Changing a nanobody against PriB

The target was the replication restart protein PriB.

Target sequence: MVTTNRLVLSGTVCKTPVRKVSPSGIPHCQFVLEHRSTQQEAGFSRQTWCRMPIVVSGQQSQALTHSITVGSQLTVEGFISCHQGRNGLNKLVLHAEQIEFIDSGD

Starting nanobody, numbered sequentially rather than by an antibody scheme: EVQLLESGGGEVQPGGSLRLSCAASGFTFRLNSMSWYRQAPGKQREWVSYIDIVGSTEYAESVKGRFTISRDNAKNTLYLQMSSLRAEDTAVYYCAKAPMFPRRARDESYVSVWGQGTLVTVKP

Computed backbone of the complex, before any changes:
Amino acid sequence: MVTTNRLVLSGTVCKTPVRKVSPSGIPHCQFVLEHRSTQQEAGFSRQTWCRMPIVVSGQQSQALTHSITVGSQLTVEGFISCHQGRNGLNKLVLHAEQIEFIDSGD
Amino acid sequence: EVQLLESGGGEVQPGGSLRLSCAASGFTFRLNSMSWYRQAPGKQREWVSYIDIVGSTEYAESVKGRFTISRDNAKNTLYLQMSSLRAEDTAVYYCAKAPMFPRRARDESYVSVWGQGTLVTVKP
């Protein structure tokens, strides 16, 4: 059985991070990463964009997220999962296992 | 041209102390977690210590209580203070740009940039 579930996405934080604590006591930081790029597909250029909900979970991770604000440019790596809402619509979320700031000061 | 340049290595007697430095350039140091690794002759490179962007630290069991990792964000410099050195601490020590979250801190495959290394020799 293939167990790989890994997504890497770069983008800009487009909504203020929200911090919540689940009923089990696990803290979460949630934000949205807006990706825009031009990709090659079947020999043609395709402009792509998406807004990916990101969650960072766990007490040890929360202090690290305080540097993340609207406008932060990040690469996020982790796994994806769908969460079913009340109206039956699935919401795709990227669960972050690694975040790296994209430096503009090189 | 991200660079990590280690210094401070040398020869020391058992029980001695050394302080390693790692000068970082080409990236925003204060926004990046950092690690030290070491490689003894004939052995695999192993994780030694980790410090995140808010200053929280982790250590390999073999060095706990003897080594202290620290950072100076104003000087873009990572440090490793080594005390109570033993023969088994003899190795080339590497500065590494580490993953942001500590659960991947020990995973060498998540290191994005390595320094050149500085040799520490503990003489019998």

Every structure here, and every gain, loss or tie, was computed rather than measured.

1. Asp52Leu, in CDR2, made predicted affinity fall. The binder's aspartate had rested against target Leu64. Leucine might seem a natural partner for that nonpolar side chain, but the new design could not be placed reliably on PriB.

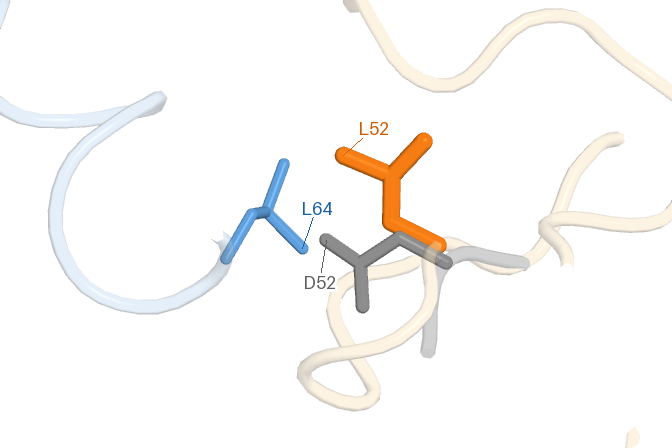
Asp52Leu laid onto the earlier pose near target Leu64, with the old side chain gray, the new one orange and the target blue. Each close-up shows one of several predicted models, with close polar atoms joined by dashes; the description keeps to bonds found in a majority of the models.

2. Arg103Tyr, in CDR3, was computed to be unfavorable. The arginine had lain against target Glu97, and no dependable pose emerged with tyrosine. Removing a positive charge beside an acidic residue may have been the cost.

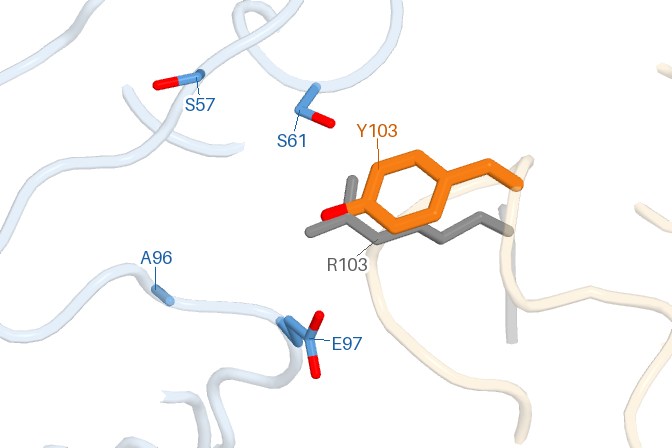
Arg103Tyr with target Ser57, Ser61, Ala96 and Glu97.

3. With Thr28Val in CDR1, the modelled interaction got weaker. Threonine had hydrogen-bonded to target Asp103 through both backbone and side chain. Valine has a similar shape but no hydroxyl, a plausible reason for the loss, although its own placement was uncertain.

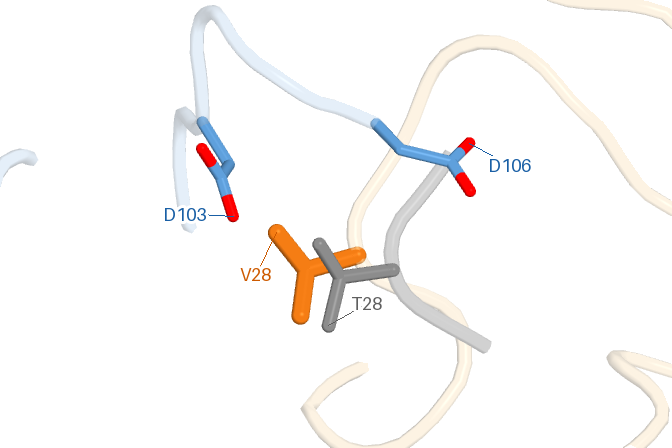
Thr28Val with target Asp103 and Asp106.

4. Met100Phe/Tyr110Arg/Ser112Arg, all in CDR3, had a negative predicted effect. Methionine had touched target Leu64, Ile99 and Phe101, tyrosine had met target Glu77 and Gln98, and serine had grazed target Glu100. The new complex was too uncertain to interpret, and no single change could be blamed.

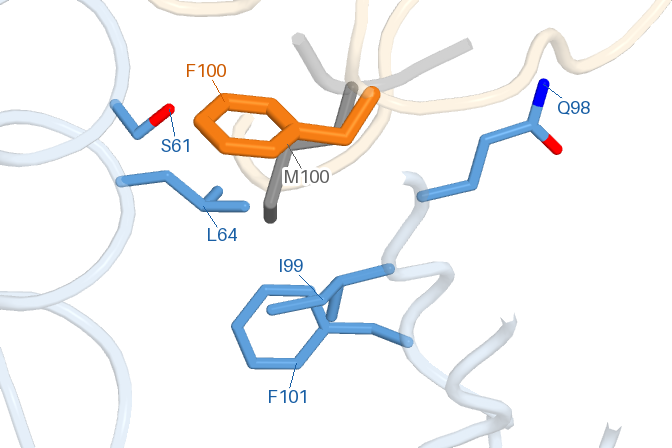
Met100Phe with target Ser61, Leu64, Gln98, Ile99 and Phe101.

5. Met100Ile was predicted to weaken binding. No clear pose replaced methionine's fit against target Leu64, Ile99 and Phe101. Isoleucine is also hydrophobic, but it is shorter and branches near the backbone, so it may have reached this patch less well.

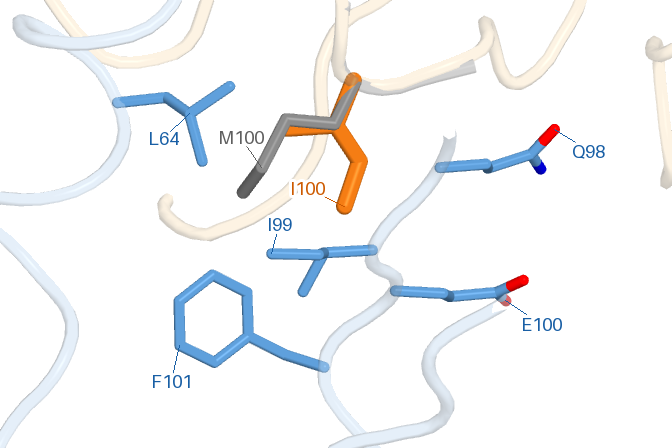
Met100Ile with target Leu64 and Gln98 through Phe101.

6. Predicted affinity fell with Pro99Asn in CDR3. Proline had sat against target Gln98, while the asparagine's contacts could not be established. The rigid ring may have helped hold the neighboring hydrophobic residues in position.

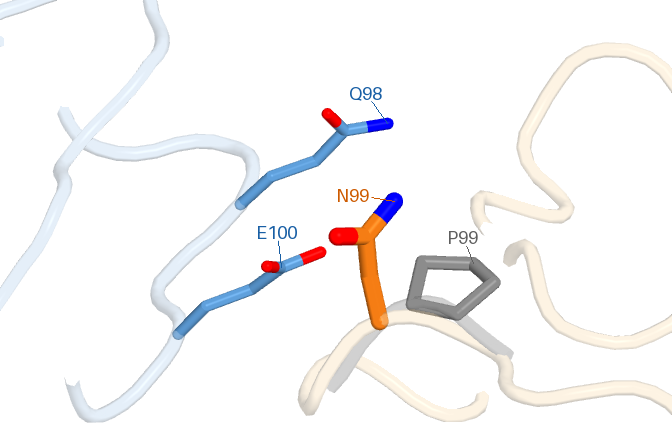
Pro99Asn with target Gln98 and Glu100.

7. Leu31Arg/Met100Phe/Phe101Leu left predicted affinity about the same. Binder positions 31 and 100 kept their partners. At binder position 101, the smaller leucine held on to target Val56, Glu97 and Ile99 and gained Ala96, but lost Ser61, Leu64 and Gln98. Opposing effects may have cancelled, and the starting nanobody remained the best design so far.

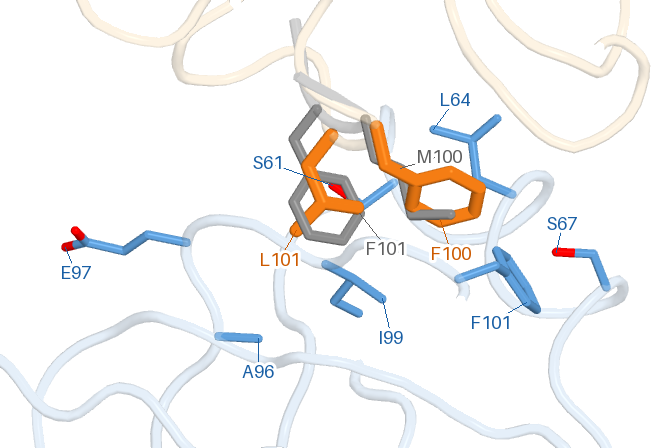
Phe101Leu and Met100Phe with target residues including Leu64, Ala96, Ile99 and Phe101.

8. The predicted effect of Asp52Trp was negative. Aspartate's contact with target Leu64 gave way to a complex with no reliable arrangement. Since leucine had also fared poorly, this position may prefer a small polar side chain to a larger hydrophobic one.

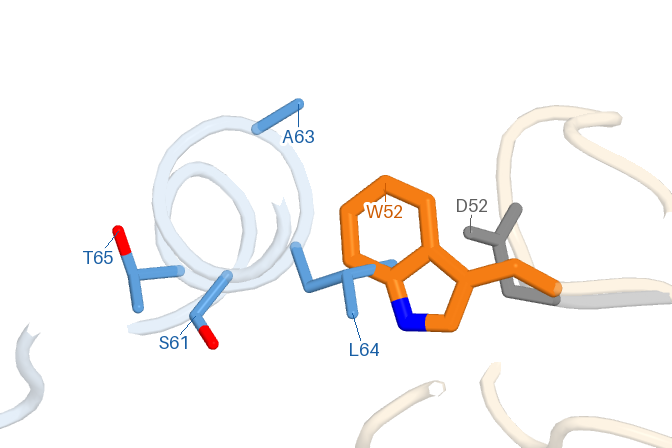
Asp52Trp laid onto the earlier pose, with target Ser61, Ala63, Leu64 and Thr65.

9. Met100Phe alone made the modelled interaction stronger and was carried forward. Like methionine, phenylalanine touched target Leu64, Ile99 and Phe101 and made a backbone hydrogen bond to Gln98. Its broad, rigid ring probably filled this hydrophobic patch better. Elsewhere, binder Arg103 stopped packing against target Glu97, and binder Arg104 no longer sat near the like charge of target Arg6.

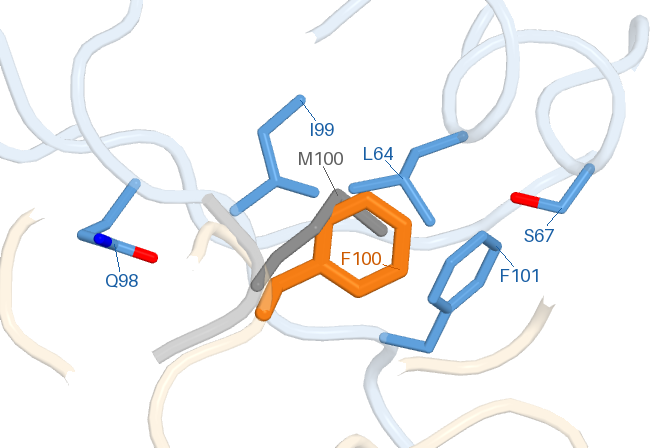
Met100Phe with target Leu64, Ser67, Gln98, Ile99 and Phe101.

10. Leu31Arg, in CDR1, was computed to be neutral and was not kept. Arginine leaned on target Phe101 as leucine had, presumably using the nonpolar stem of its side chain. Binder Glu58 and Pro102 gained contacts with target Gln60, with no evident benefit.

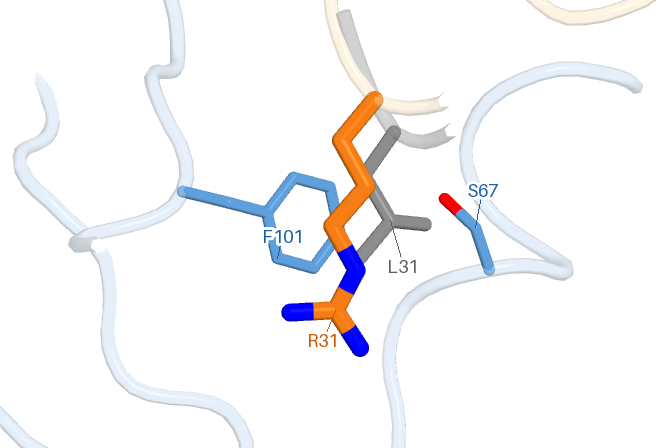
Leu31Arg with target Ser67 and Phe101.

11. With Leu31Arg/Ile53Thr/Tyr110Arg, predicted affinity rose, and all three changes were kept. Binder Arg31 stayed against target Phe101, while Thr53 only brushed target Leu64, where isoleucine had packed. Binder Tyr110 had by then no steady partner, but arginine formed a salt bridge with target Glu77, despite lying near target Arg6. Binder Arg103 again packed against target Glu97, and binder Arg104 returned near Arg6. The salt bridge may have helped, but the gain belonged to the set.

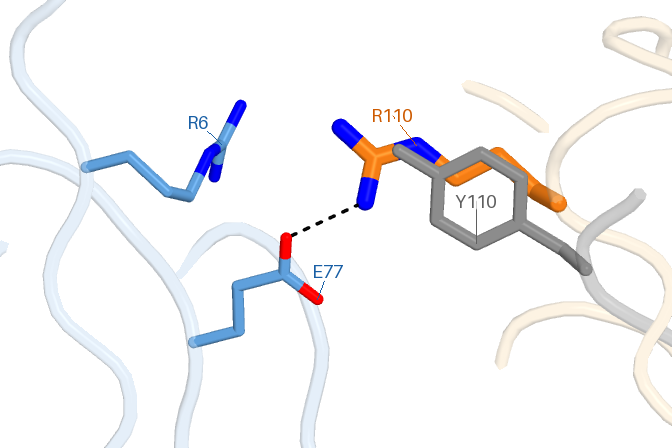
Tyr110Arg with target Arg6 and Glu77.

12. Arg31Tyr/Asp52Tyr/Phe100Leu was predicted to weaken binding greatly. The replaced residues had covered target Leu64, Ile99 and Phe101, and the new design had no trustworthy pose. Losing the ring at 100 and adding bulk at 52 were both plausible causes, though neither was isolated.

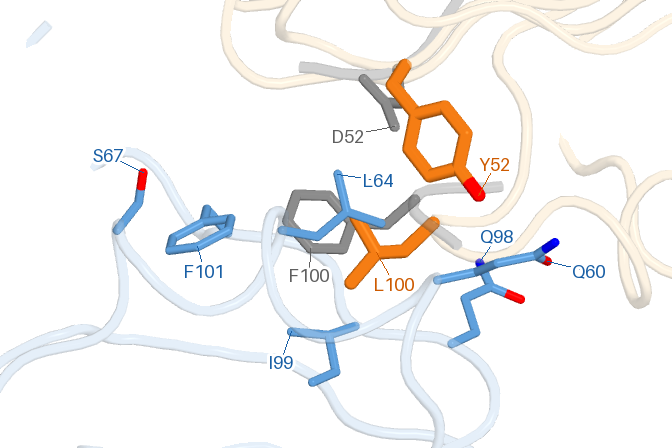
Phe100Leu and Asp52Tyr with target residues including Gln60, Leu64, Ile99 and Phe101.

13. Pro102Lys, in CDR3, was computed to be unfavorable. Proline had lightly touched target Gln60 and Leu64, whereas lysine grazed only Gln60. Next door, binder Arg103 traded its packing and salt bridge with target Glu97 for a hydrogen bond to the backbone of target Ala96, suggesting that the cost lay in how the loop settled.

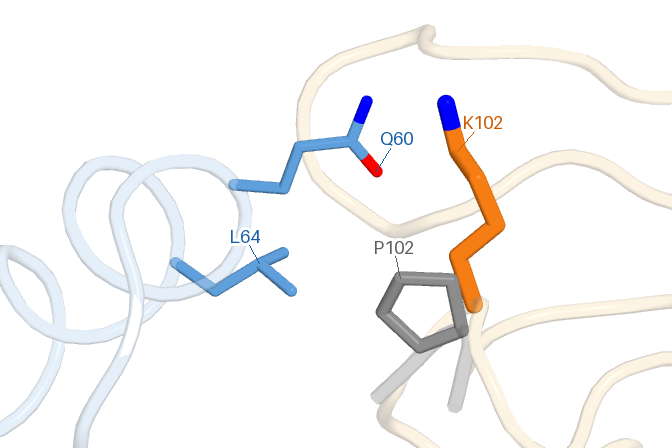
Pro102Lys with target Gln60 and Leu64.

14. Pro102Thr made the modelled interaction far stronger, giving a new best design so far. Threonine itself only skimmed target Glu97 and Gln98, but its neighbors shifted. Binder Phe100 reached target Ile68 and exchanged its hydrogen bond to Gln98 for a backbone-to-backbone bond with target Ile99, while binder Pro99 gained contact with target Glu100. Binder Asp52 left target Leu64, and Arg103 lost its salt bridge to target Glu97. Threonine may have let the loop pair more closely with the target strand, outweighing those losses.

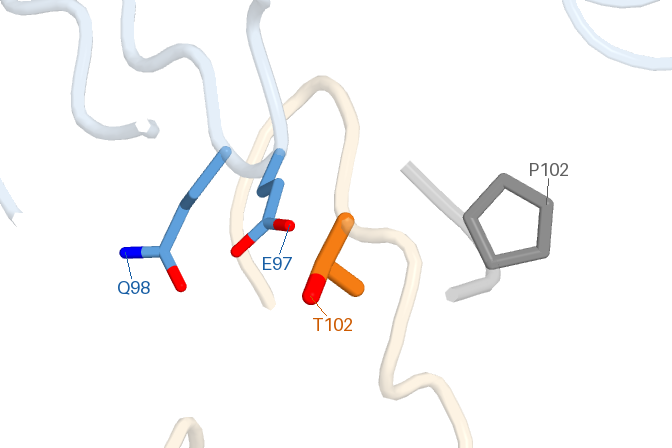
Pro102Thr with target Glu97 and Gln98, the old binder laid onto the new pose.

15. Predicted affinity fell steeply with Arg31Tyr/Phe100Leu/Phe101His. The arginine had touched target Phe101, and the two rings had covered a patch including target Val56, Leu64, Ile68 and Ile99. No convincing pose remained. A smaller leucine and a more polar histidine probably suited that surface poorly, though the tyrosine could also have contributed.

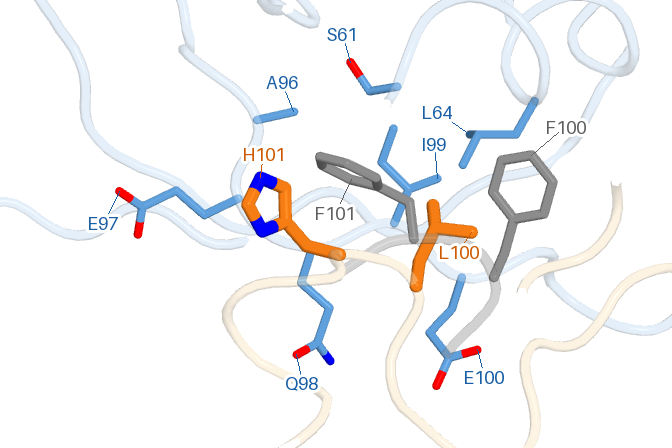
Phe100Leu and Phe101His laid onto the earlier pose, with target Ser61, Leu64 and Ala96 through Glu100.

16. Arg110His made little difference to predicted binding and was not adopted. Arginine had formed a salt bridge with target Glu77 and a hydrogen bond with target Gln98. Histidine merely brushed Gln98, suggesting that those polar contacts added little in this design.

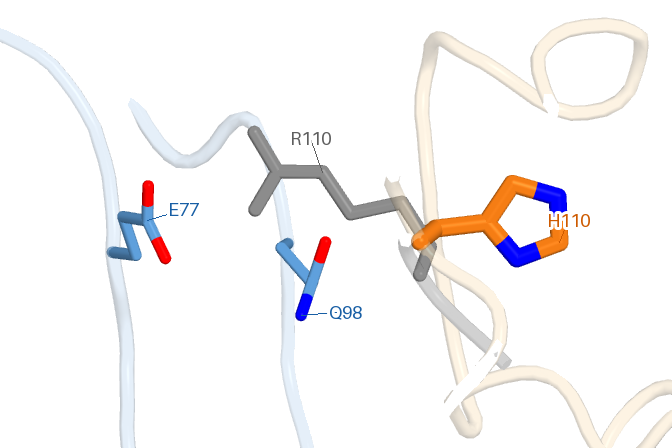
Arg110His with target Glu77 and Gln98.

17. Pro99Asn/Phe100Arg/Arg110Lys had a strongly negative predicted effect. Proline had rested on target Gln98 and Glu100, phenylalanine on the hydrophobic patch, and arginine by target Glu77 and Gln98. Their replacements could not be placed with confidence. A charge among target Leu64, Ile68 and Ile99 was probably costly, and Pro99Asn alone had already been unfavorable in the starting nanobody.

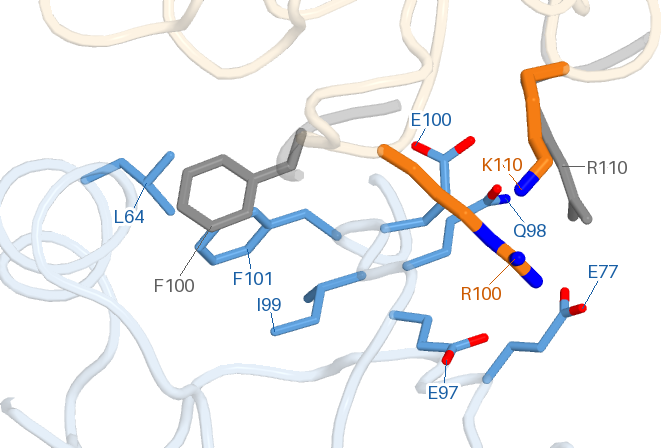
Phe100Arg and Arg110Lys laid onto the earlier pose, with target Leu64, Glu77 and Glu97 through Phe101.

18. Arg110Lys alone left the modelled interaction essentially unchanged, so arginine stayed. Lysine kept the positive charge but made only glancing contact with target Glu77 and Gln98, in place of the salt bridge and hydrogen bond. That pointed to the other two changes as the likelier trouble in the preceding design.

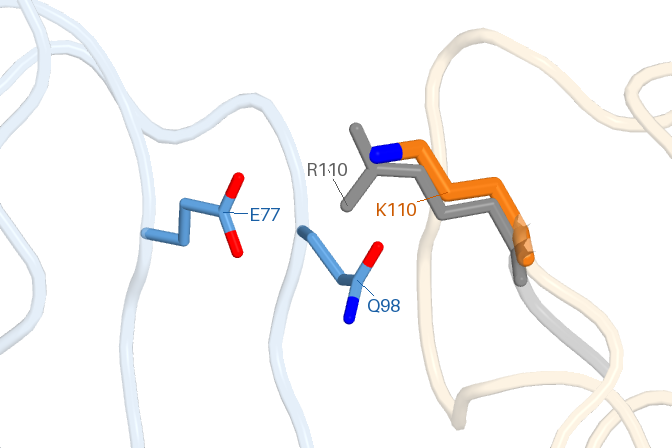
Arg110Lys with target Glu77 and Gln98.

19. The predicted effect of Arg110Met was neutral, and it was not kept. Uncharged methionine gave up the salt bridge to target Glu77 and scarcely reached target Gln98, so even the positive charge appeared dispensable here.

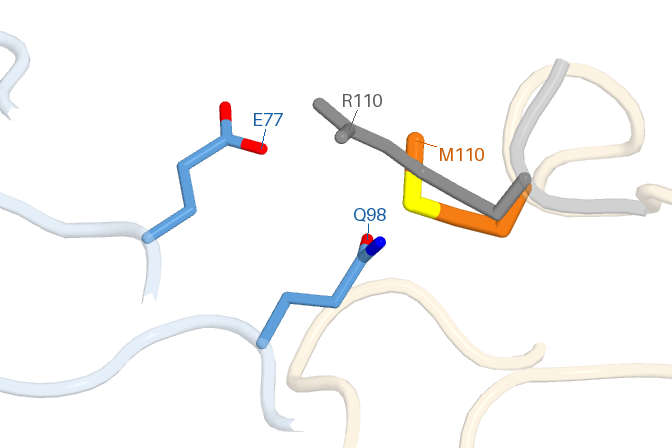
Arg110Met with target Glu77 and Gln98.

The best overall was design 14, carrying Leu31Arg/Ile53Thr/Met100Phe/Pro102Thr/Tyr110Arg. Its interface was modelled with confidence, and its predicted binding was far stronger than that of the starting nanobody.

Its sequence: EVQLLESGGGEVQPGGSLRLSCAASGFTFRRNSMSWYRQAPGKQREWVSYIDTVGSTEYAESVKGRFTISRDNAKNTLYLQMSSLRAEDTAVYYCAKAPFFTRRARDESRVSVWGQGTLVTVKP

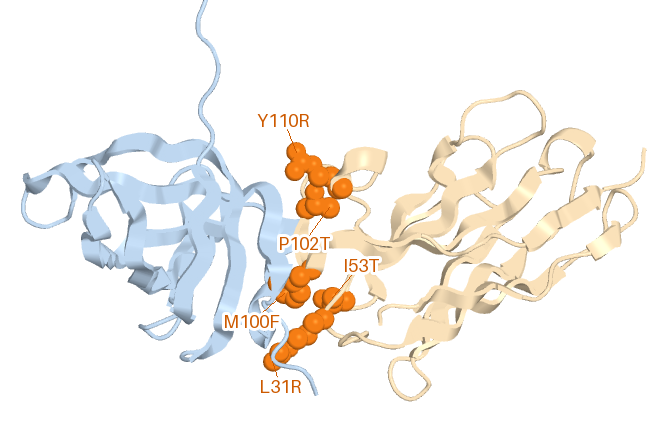
The whole final complex, with PriB pale blue, the nanobody pale orange and side chains that differ from the start as orange spheres.

Against PriB, the predictions favored a CDR3 that laid two aromatic rings on a hydrophobic patch and paired its backbone with the adjoining strand. Binder Phe100 covered target Leu64, Ile68, Ile99 and Phe101, while binder Phe101 extended the contact to target Val56, Ser61 and Ala96. Both hydrogen-bonded to the backbone of target Ile99. The case for phenylalanine was firmest at 100, since 101 was never changed alone.

Around that core, the predictions favored proline at binder position 99, threonine over proline or lysine at 102, and arginine at 103, which ended up hydrogen-bonded to the backbones of target Ser57 and Glu97. They also favored keeping binder Thr28 opposite target Asp103. Binder position 31 accepted leucine or arginine, and 110 accepted arginine, histidine, lysine or methionine. The changes to avoid were larger hydrophobic residues at 52, isoleucine at 100 and, judging only from combined changes, leucine or arginine at 100 and histidine at 101.